Reading the interface of a minibinder for cell adhesion molecule 3

The starting design is an 83-residue minibinder that lays two helices across strands and loops of its target, the Ig-like C2-type domain of human cell adhesion molecule 3. All structures and binding effects here come from a computer model, and none has been measured.

Target sequence: PTAMIRPDPPHPREGQKLLLHCEGRGNPVPQQYLWEKEGSVPPLKMTQESALIFPFLNKSDSGTYGCTATSNMGSYKAYYTLN

Starting design: NNSGTPRGRRRARRARQVRMLEETLQILYDAADRSQRYLNKYGHDPDADPEELARTKEVVKAIEKFIDKTEKDLAEAKAKLAQ

Folding the sequences together gives this model.
């Protein structure tokens, strides 16, 4: 299966609300999502929702984000660089 | 051995589920370990970022819940495989 992180809006700008959707083409719906940022040792969030939400983008939010989605049938991982 | 029969397919499915749950636990244990190491190192450091500490404490709580659920699911899956 192919996995990706889809930004909404697709061209994020400082001050906007941003959702990063962790999407995968797989049969099982994931039961949980683990979000991480490169350069940060602890994970950012562990949730049952497929999106990571930035209510008000800040320039400090720049960086590369990863999501790991897991289910009883497997896992997938995707990355996205926010500039 | 009997992988092509209904009994064989059921056993293979159950074994696959056990392996996938074990993989999920490894992801969760790694995430919990990284989070706890961060809290041990910076949890009482007055120079540490308070937002990151608070976020990490919340992440640990979430990961522990998923670990508990996944351990229960794994025990059930192992019991089914042993039948």
């Amino acid at each position: 299966p192919t996995a990706m992180i889809r930004p909404d809006p697709p061209h994020p700008r400082e001050g906007q609300k941003l959702l990063l959707h962790c999407e995968g083409r797989g049969n099982p719906v994931p039961q949980q999502y683990l979000w991480e940022k490169e350069g940060s040792v602890p994970p950012l969030k562990m949730t049952q929702e497929s999106a990571l939400i930035f209510p008000f983008l800040n320039k400090s939010d720049s960086g590369t984000y990863g999501c790991t989605a897991t289910s009883n049938m497997g896992s997938y991982k995707a990355y996205y660089t926010l500039n | 051995n009997n992988s092509g029969t209904p009994r064989g397919r059921r056993r293979a499915r159950r074994a696959r589920q056990v392996r996938m749950l074990e993989e999920t636990l490894q992801i969760l244990y790694d995430a919990a370990d990284r989070s706890q190491r961060y809290l041990n190192k910076y949890g009482h450091d007055p120079d540490a970022d308070p937002e990151e500490l608070a976020r990490t404490k919340e992440v640990v709580k979430a990961i522990e819940k998923f670990i508990d659920k996944t351990e229960k699911d794994l025990a059930e899956a192992k019991a089914k495989l042993a039948q």

Along helix 1, binder M20 rests on target M73 and G74, T24 on target T70, L28 on target M46 and A31 on target L34. Binder R34 forms a salt bridge with target E36 and a hydrogen bond to the backbone of target V41, while Y38 covers target P42. On helix 2, binder R55 lies against target L44, and V59 against target P43 and K45. Binder A62, I63 and F66 gather around target M46. Each variant is made from the best design so far, called the working design, and compared with it. Mutations are always in the binder.

What does Y38->P do on helix 1? Predicted binding is weaker. The tyrosine lies on target P42, whereas the proline meets neighboring V41. Binder R34 loses its hold on target V41, and binder A31 leaves target L34. Proline lacks both a broad aromatic face and the backbone hydrogen a helix uses, so it may unsettle this whole stretch.

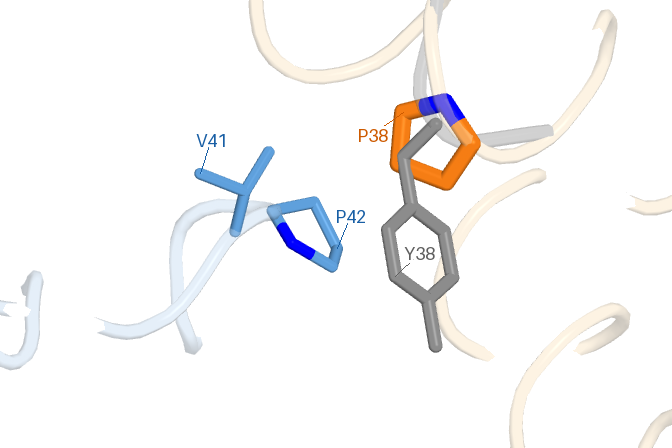
Y38->P beside target V41 and P42, with the old side chain in gray, the new one in orange and target residues in blue. The close-ups each come from a single predicted structure, whose polar contacts are dashed; only those that persist from model to model count as bonds in the text.

What happens when Y38->F comes with V59->W? The variant is much less likely to bind, by the model. The old residues cover target P42, P43 and K45, but the new binder cannot be placed reliably. Tryptophan may be too bulky for the valine's space, although this pair alone cannot separate the two mutations.

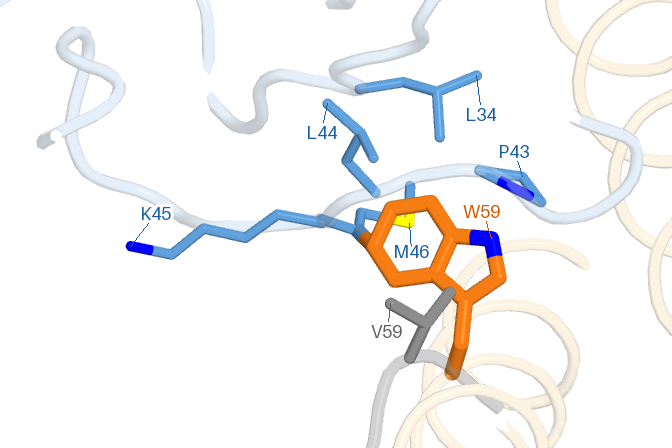
V59->W with target L34 and P43 through M46.

How does S35->I fare together with I63->M? The pair is predicted to bind worse. Isoleucine settles on target P43, which the serine only grazes, and methionine keeps target M46 while reaching target L34. Despite further gains nearby, binder L28 and A31 lose their packing, and R34 its hydrogen bond to target V41. The larger side chains may be nudging helix 1 out of place.

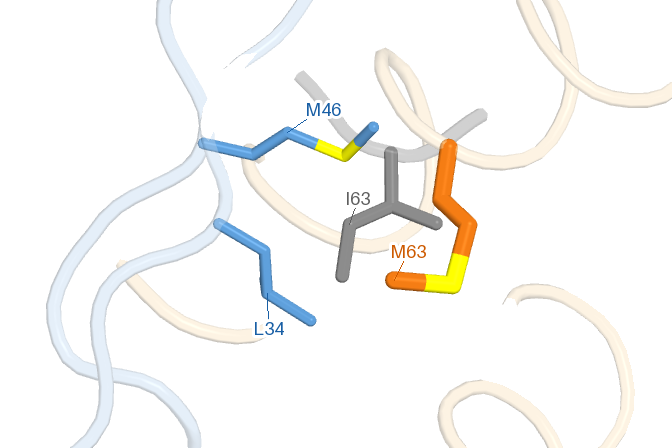
I63->M with target L34 and M46.

What follows from combining I27->Y and R34->P? Predicted binding is much weaker. Binder I27 only skirts the target strands, but R34 supplies the salt bridge to target E36 and the hydrogen bond to target V41. No dependable arrangement emerges for the variant. Proline can make neither bond and tends to break helices, so it is a plausible cause, though the tyrosine may contribute.

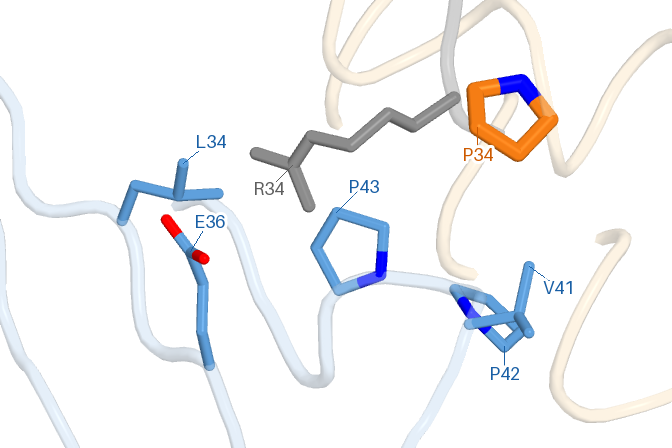
R34->P with target L34, E36 and V41 through P43.

What does one extra carbon do in V59->I? The variant is predicted to bind worse. This helix 2 position keeps target P43 but trades target K45 for L44, and binder A31, R34 and F66 each lose some packing. Since both side chains are hydrophobic and branched, the difference suggests a tight limit on size.

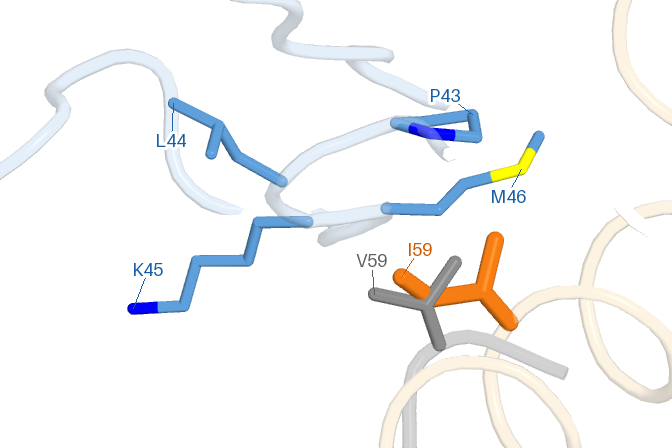
V59->I with target P43 through M46.

What about S35->V paired with E52->R? By the model, this variant is far less likely to bind. Both original residues merely brush the target loop around P42, and the replacements yield no trustworthy complex. Those light contacts do not explain so large a change, and neither mutation can be singled out.

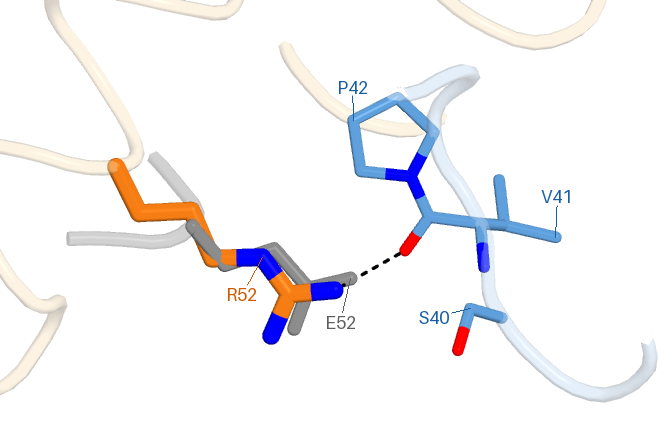
E52->R with target S40, V41 and P42.

How does the design respond to F66->E on helix 2? Predicted binding is stronger, and this becomes the working design. Phenylalanine lies against target Q32, M46 and Q48. Glutamate keeps the first two and adds a hydrogen bond to target T70, which suggests that this partly polar patch suits a polar tip.

Helix 1 adjusts too. Binder Q17 bonds to the backbone of target N72 and joins binder L21 on target M73, while binder M20, L28 and A31 give up some packing.

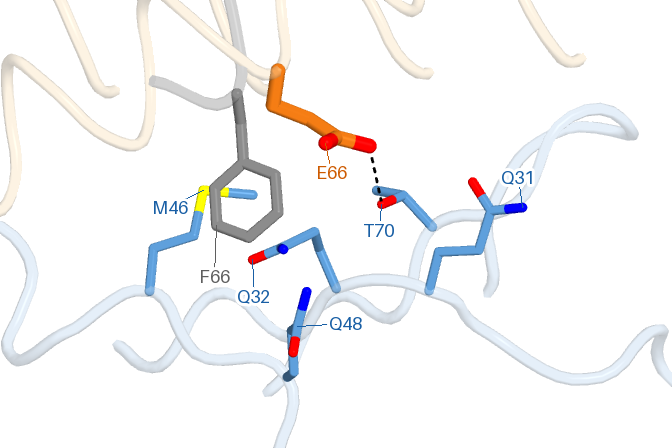
F66->E with target Q31, Q32, M46, Q48 and T70.

What is the effect of D73->E, which lengthens an acid on helix 2? The variant is predicted to bind worse. Aspartate sits against target N72, but glutamate finds no lasting partner. Binder Q17 and L21 also slip off target M73 as binder M20 moves onto it. The shorter side chain appears to fit this loop better.

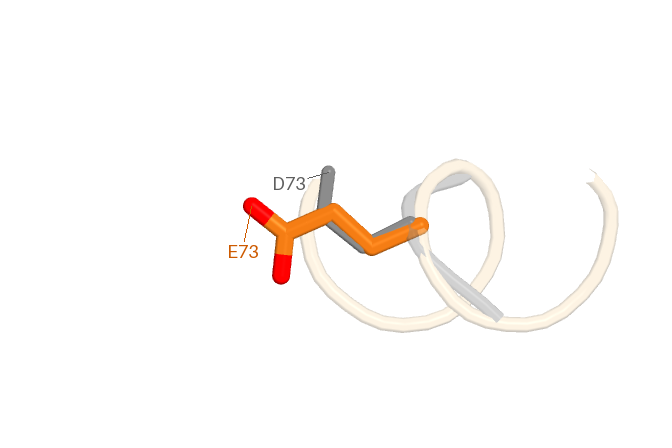
D73->E, with the old binder laid onto the new pose and no target residue near enough to draw.

What happens with L28->D on helix 1? Predicted binding is much weaker. Leucine now only brushes target M46, and aspartate is just as loosely placed by target Q32 and M46. Binder Q17 and L21 again leave target M73. The direct contacts explain little, but holding a charge beside a hydrophobic methionine may be costly, and aspartate is also poorer at forming helices.

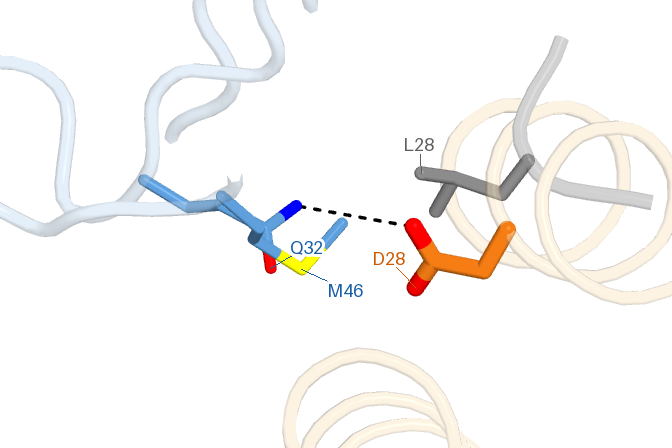
L28->D with target Q32 and M46.

How does A31->I turn out? The variant is much less likely to bind, by the model. Alanine sits just within reach of target L34 and P43, and with isoleucine the binder's placement becomes uncertain. The gap there probably admits a methyl group and little more, so light contact need not mean spare room.

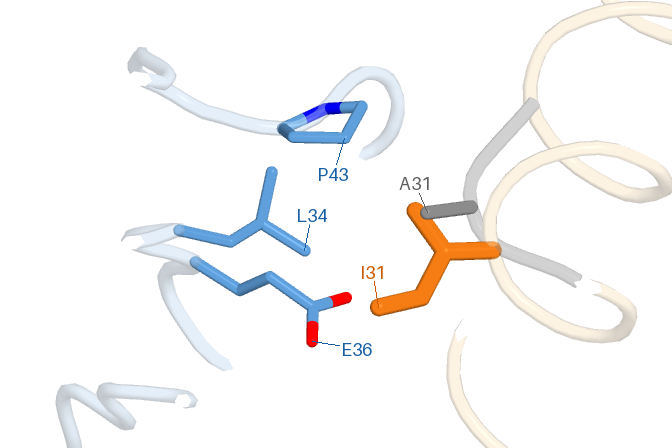
A31->I with target L34, E36 and P43.

What comes of K69->N on helix 2? It is predicted to bind better, and it joins F66->E in the working design. Lysine makes a hydrogen bond to target Q31, while asparagine has no consistent contact with the target. The contacts do not explain the gain, but the lysine's bond is evidently dispensable in the model.

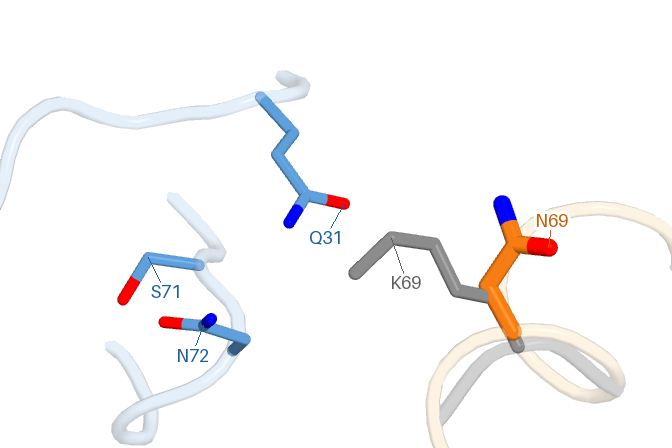
K69->N with target Q31, S71 and N72.

What does the polar substitution I27->Q do? Predicted binding is weaker. In the working design, isoleucine rests on target T68. Glutamate instead makes a hydrogen bond to target S75, and binder E66 loses its bond to target T70. The new bond seems too little to repay the loss of both nonpolar packing and an existing bond.

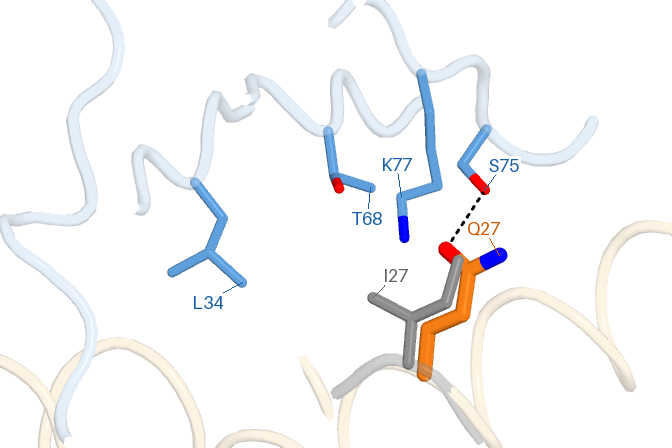
I27->Q with target L34, T68, S75 and K77.

How does E52->W fare on helix 2? The variant is less likely to bind, by the model. Tryptophan lies on target P42, which glutamate hardly reaches, but binder R34 stops packing against target V41. The large ring may disturb how that loop meets helix 1.

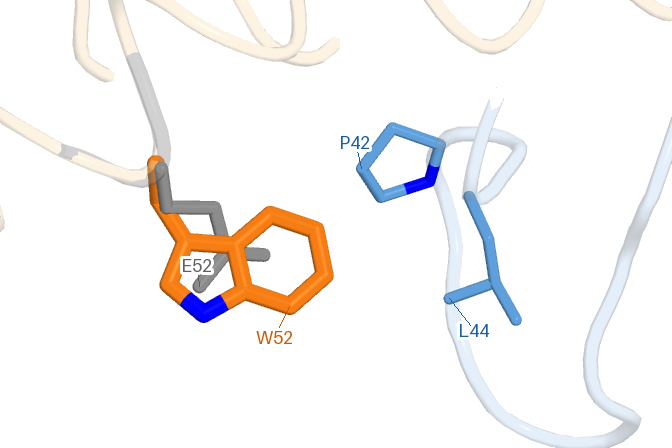
E52->W with target P42 and L44.

What happens when E66->A shortens the side chain? The variant is predicted to bind much worse. Alanine gives up target Q32 and the hydrogen bond to target T70, and only skims target M46. Binder R55 also loses its bond to the backbone of target P43. Glutamate therefore seems to contribute through its own reach and polarity, beyond simply being smaller than phenylalanine.

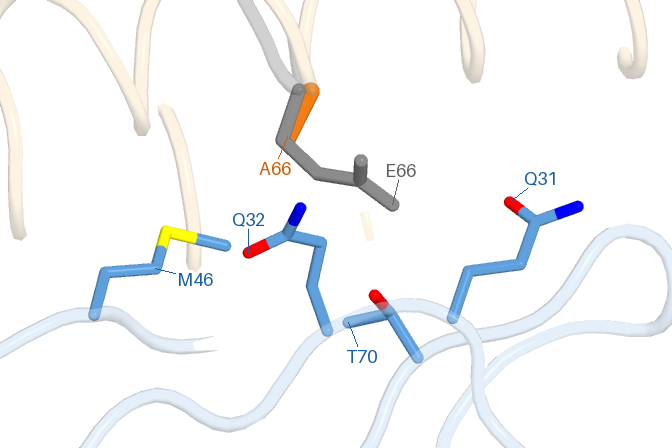
E66->A with target Q31, Q32, M46 and T70.

What does Y38->F do alone? Predicted binding is about the same, and the working design keeps tyrosine. Either ring covers target P42, so the hydroxyl looks unnecessary. Binder R55 loses its bonds to the backbone of target P43 and L44 with little apparent cost. This points toward V59->W as the trouble in the earlier pair, although the working design has changed since then.

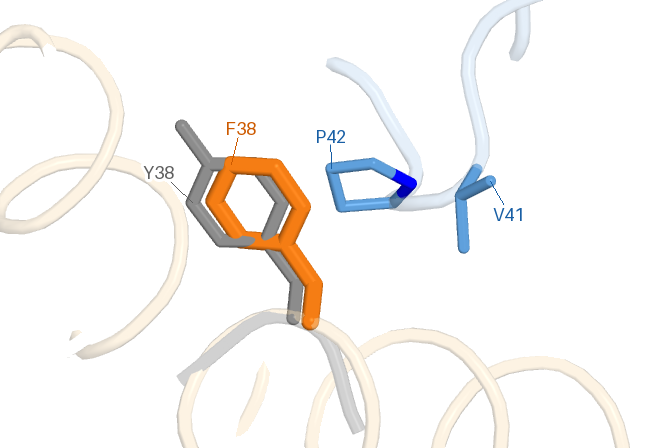
Y38->F with target V41 and P42.

What is the result of V59->R? By the model, the variant is far less likely to bind. Valine nestles against target P43 and K45, whereas arginine leaves the model without a convincing complex. Its positive charge may clash with that lysine, but excess size is the explanation that also fits isoleucine and tryptophan here.

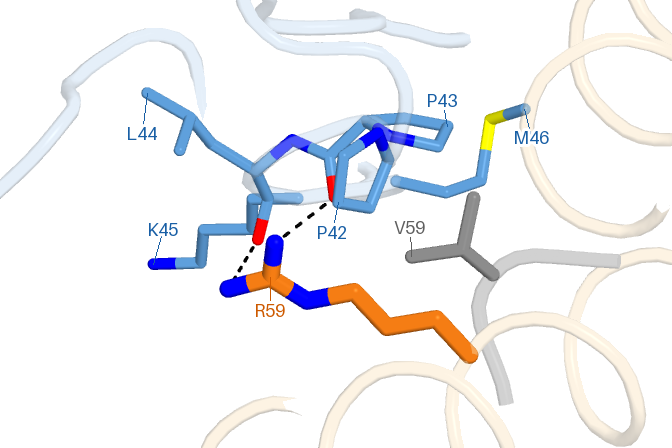
V59->R with target P42 through M46.

How do Q17->R and S35->G act together on helix 1? The variant is predicted to bind better, and both enter the working design. Arginine preserves glutamine's bond to the backbone of target N72 and its packing on target M73. Glycine, like serine, only grazes the target loop around P42.

Nearby, binder A31 now settles on target L34 and P43, and binder D30 comes close to the like charge of target E36. Removing the serine side chain may let the helix sit closer, but neither mutation is tested alone, so the credit cannot be assigned.

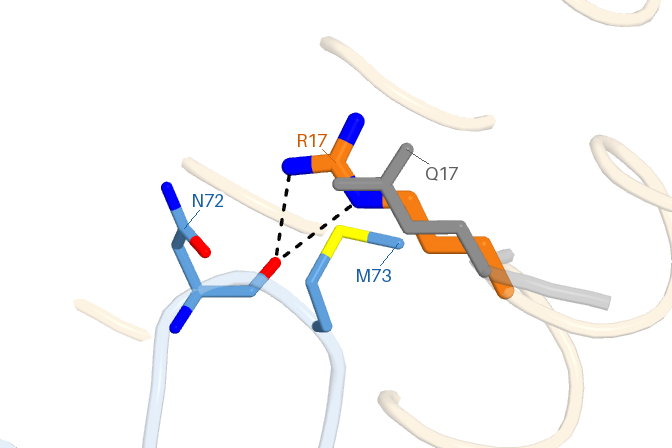
Q17->R with target N72 and M73.

What follows from T24->N combined with R55->V? Predicted binding is much weaker. Threonine touches target T70 and S75 and bonds to both the backbone and side chain of that serine, while asparagine retains only target T70. Arginine bonds to the backbone of target P43 and L44, which valine's side chain cannot do. Binder R17 and L21 also leave target M73. Both helices lose hydrogen bonds at once, so each mutation's share is unknown.

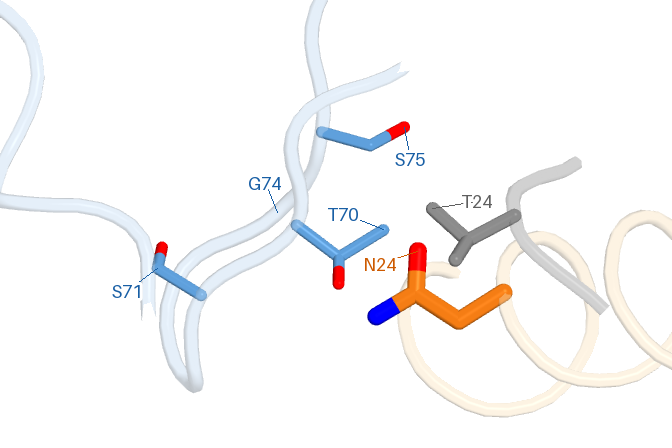
T24->N with target T70, S71, G74 and S75.

What does the charge reversal D30->K do? Predicted binding is essentially unchanged, so aspartate stays. Lysine removes the like-charge pairing with target E36 but forms no stable contact of its own, and binder A31 loses target P43. Either the repulsion is mild or the two effects offset each other.

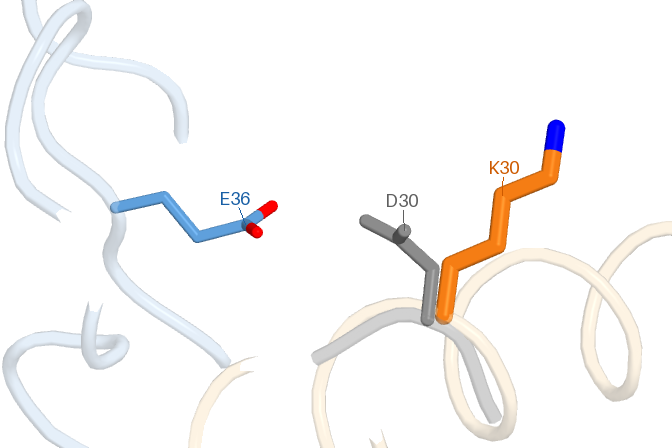
D30->K with target E36.

The best design overall carries Q17->R, S35->G, F66->E and K69->N. It is predicted to bind much better than the starting design, and the model is confident of its interface.

Final design: NNSGTPRGRRRARRARRVRMLEETLQILYDAADRGQRYLNKYGHDPDADPEELARTKEVVKAIEKEIDNTEKDLAEAKAKLAQ

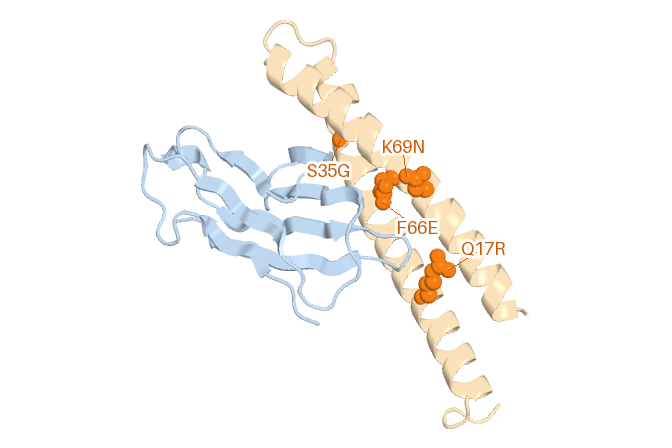
The whole final complex, with the target in pale blue, the binder in pale orange and side chains that differ from the start as orange spheres.

What does this target want from a binder? On helix 1, the predictions favor a design in which R17 and L21 hold the target loop around M73, T24 bonds to target S75, and a nonpolar I27 rests on target T68. Binder R34 pairs with target E36, and an aromatic ring at binder position 38, either tyrosine or phenylalanine, covers target P42. Binder position 31 is best kept small, as perhaps is 35, which changes only in paired mutations.

On helix 2, the favored design has R55 reaching the target backbone, a compact V59 against target P43 and K45, and hydrophobic A62 and I63 on target M46. Glutamate at binder position 66 combines packing with a bond to target T70, and the model prefers asparagine to lysine at 69 and aspartate to glutamate at 73. The predictions argue against proline in the contacting stretch of helix 1, aspartate at binder position 28, and added bulk at 31, 52 or 59. Overall, they favor compact side chains where the helices pass closest to the target, with hydrogen bonds to its exposed backbone and hydroxyl groups on either side.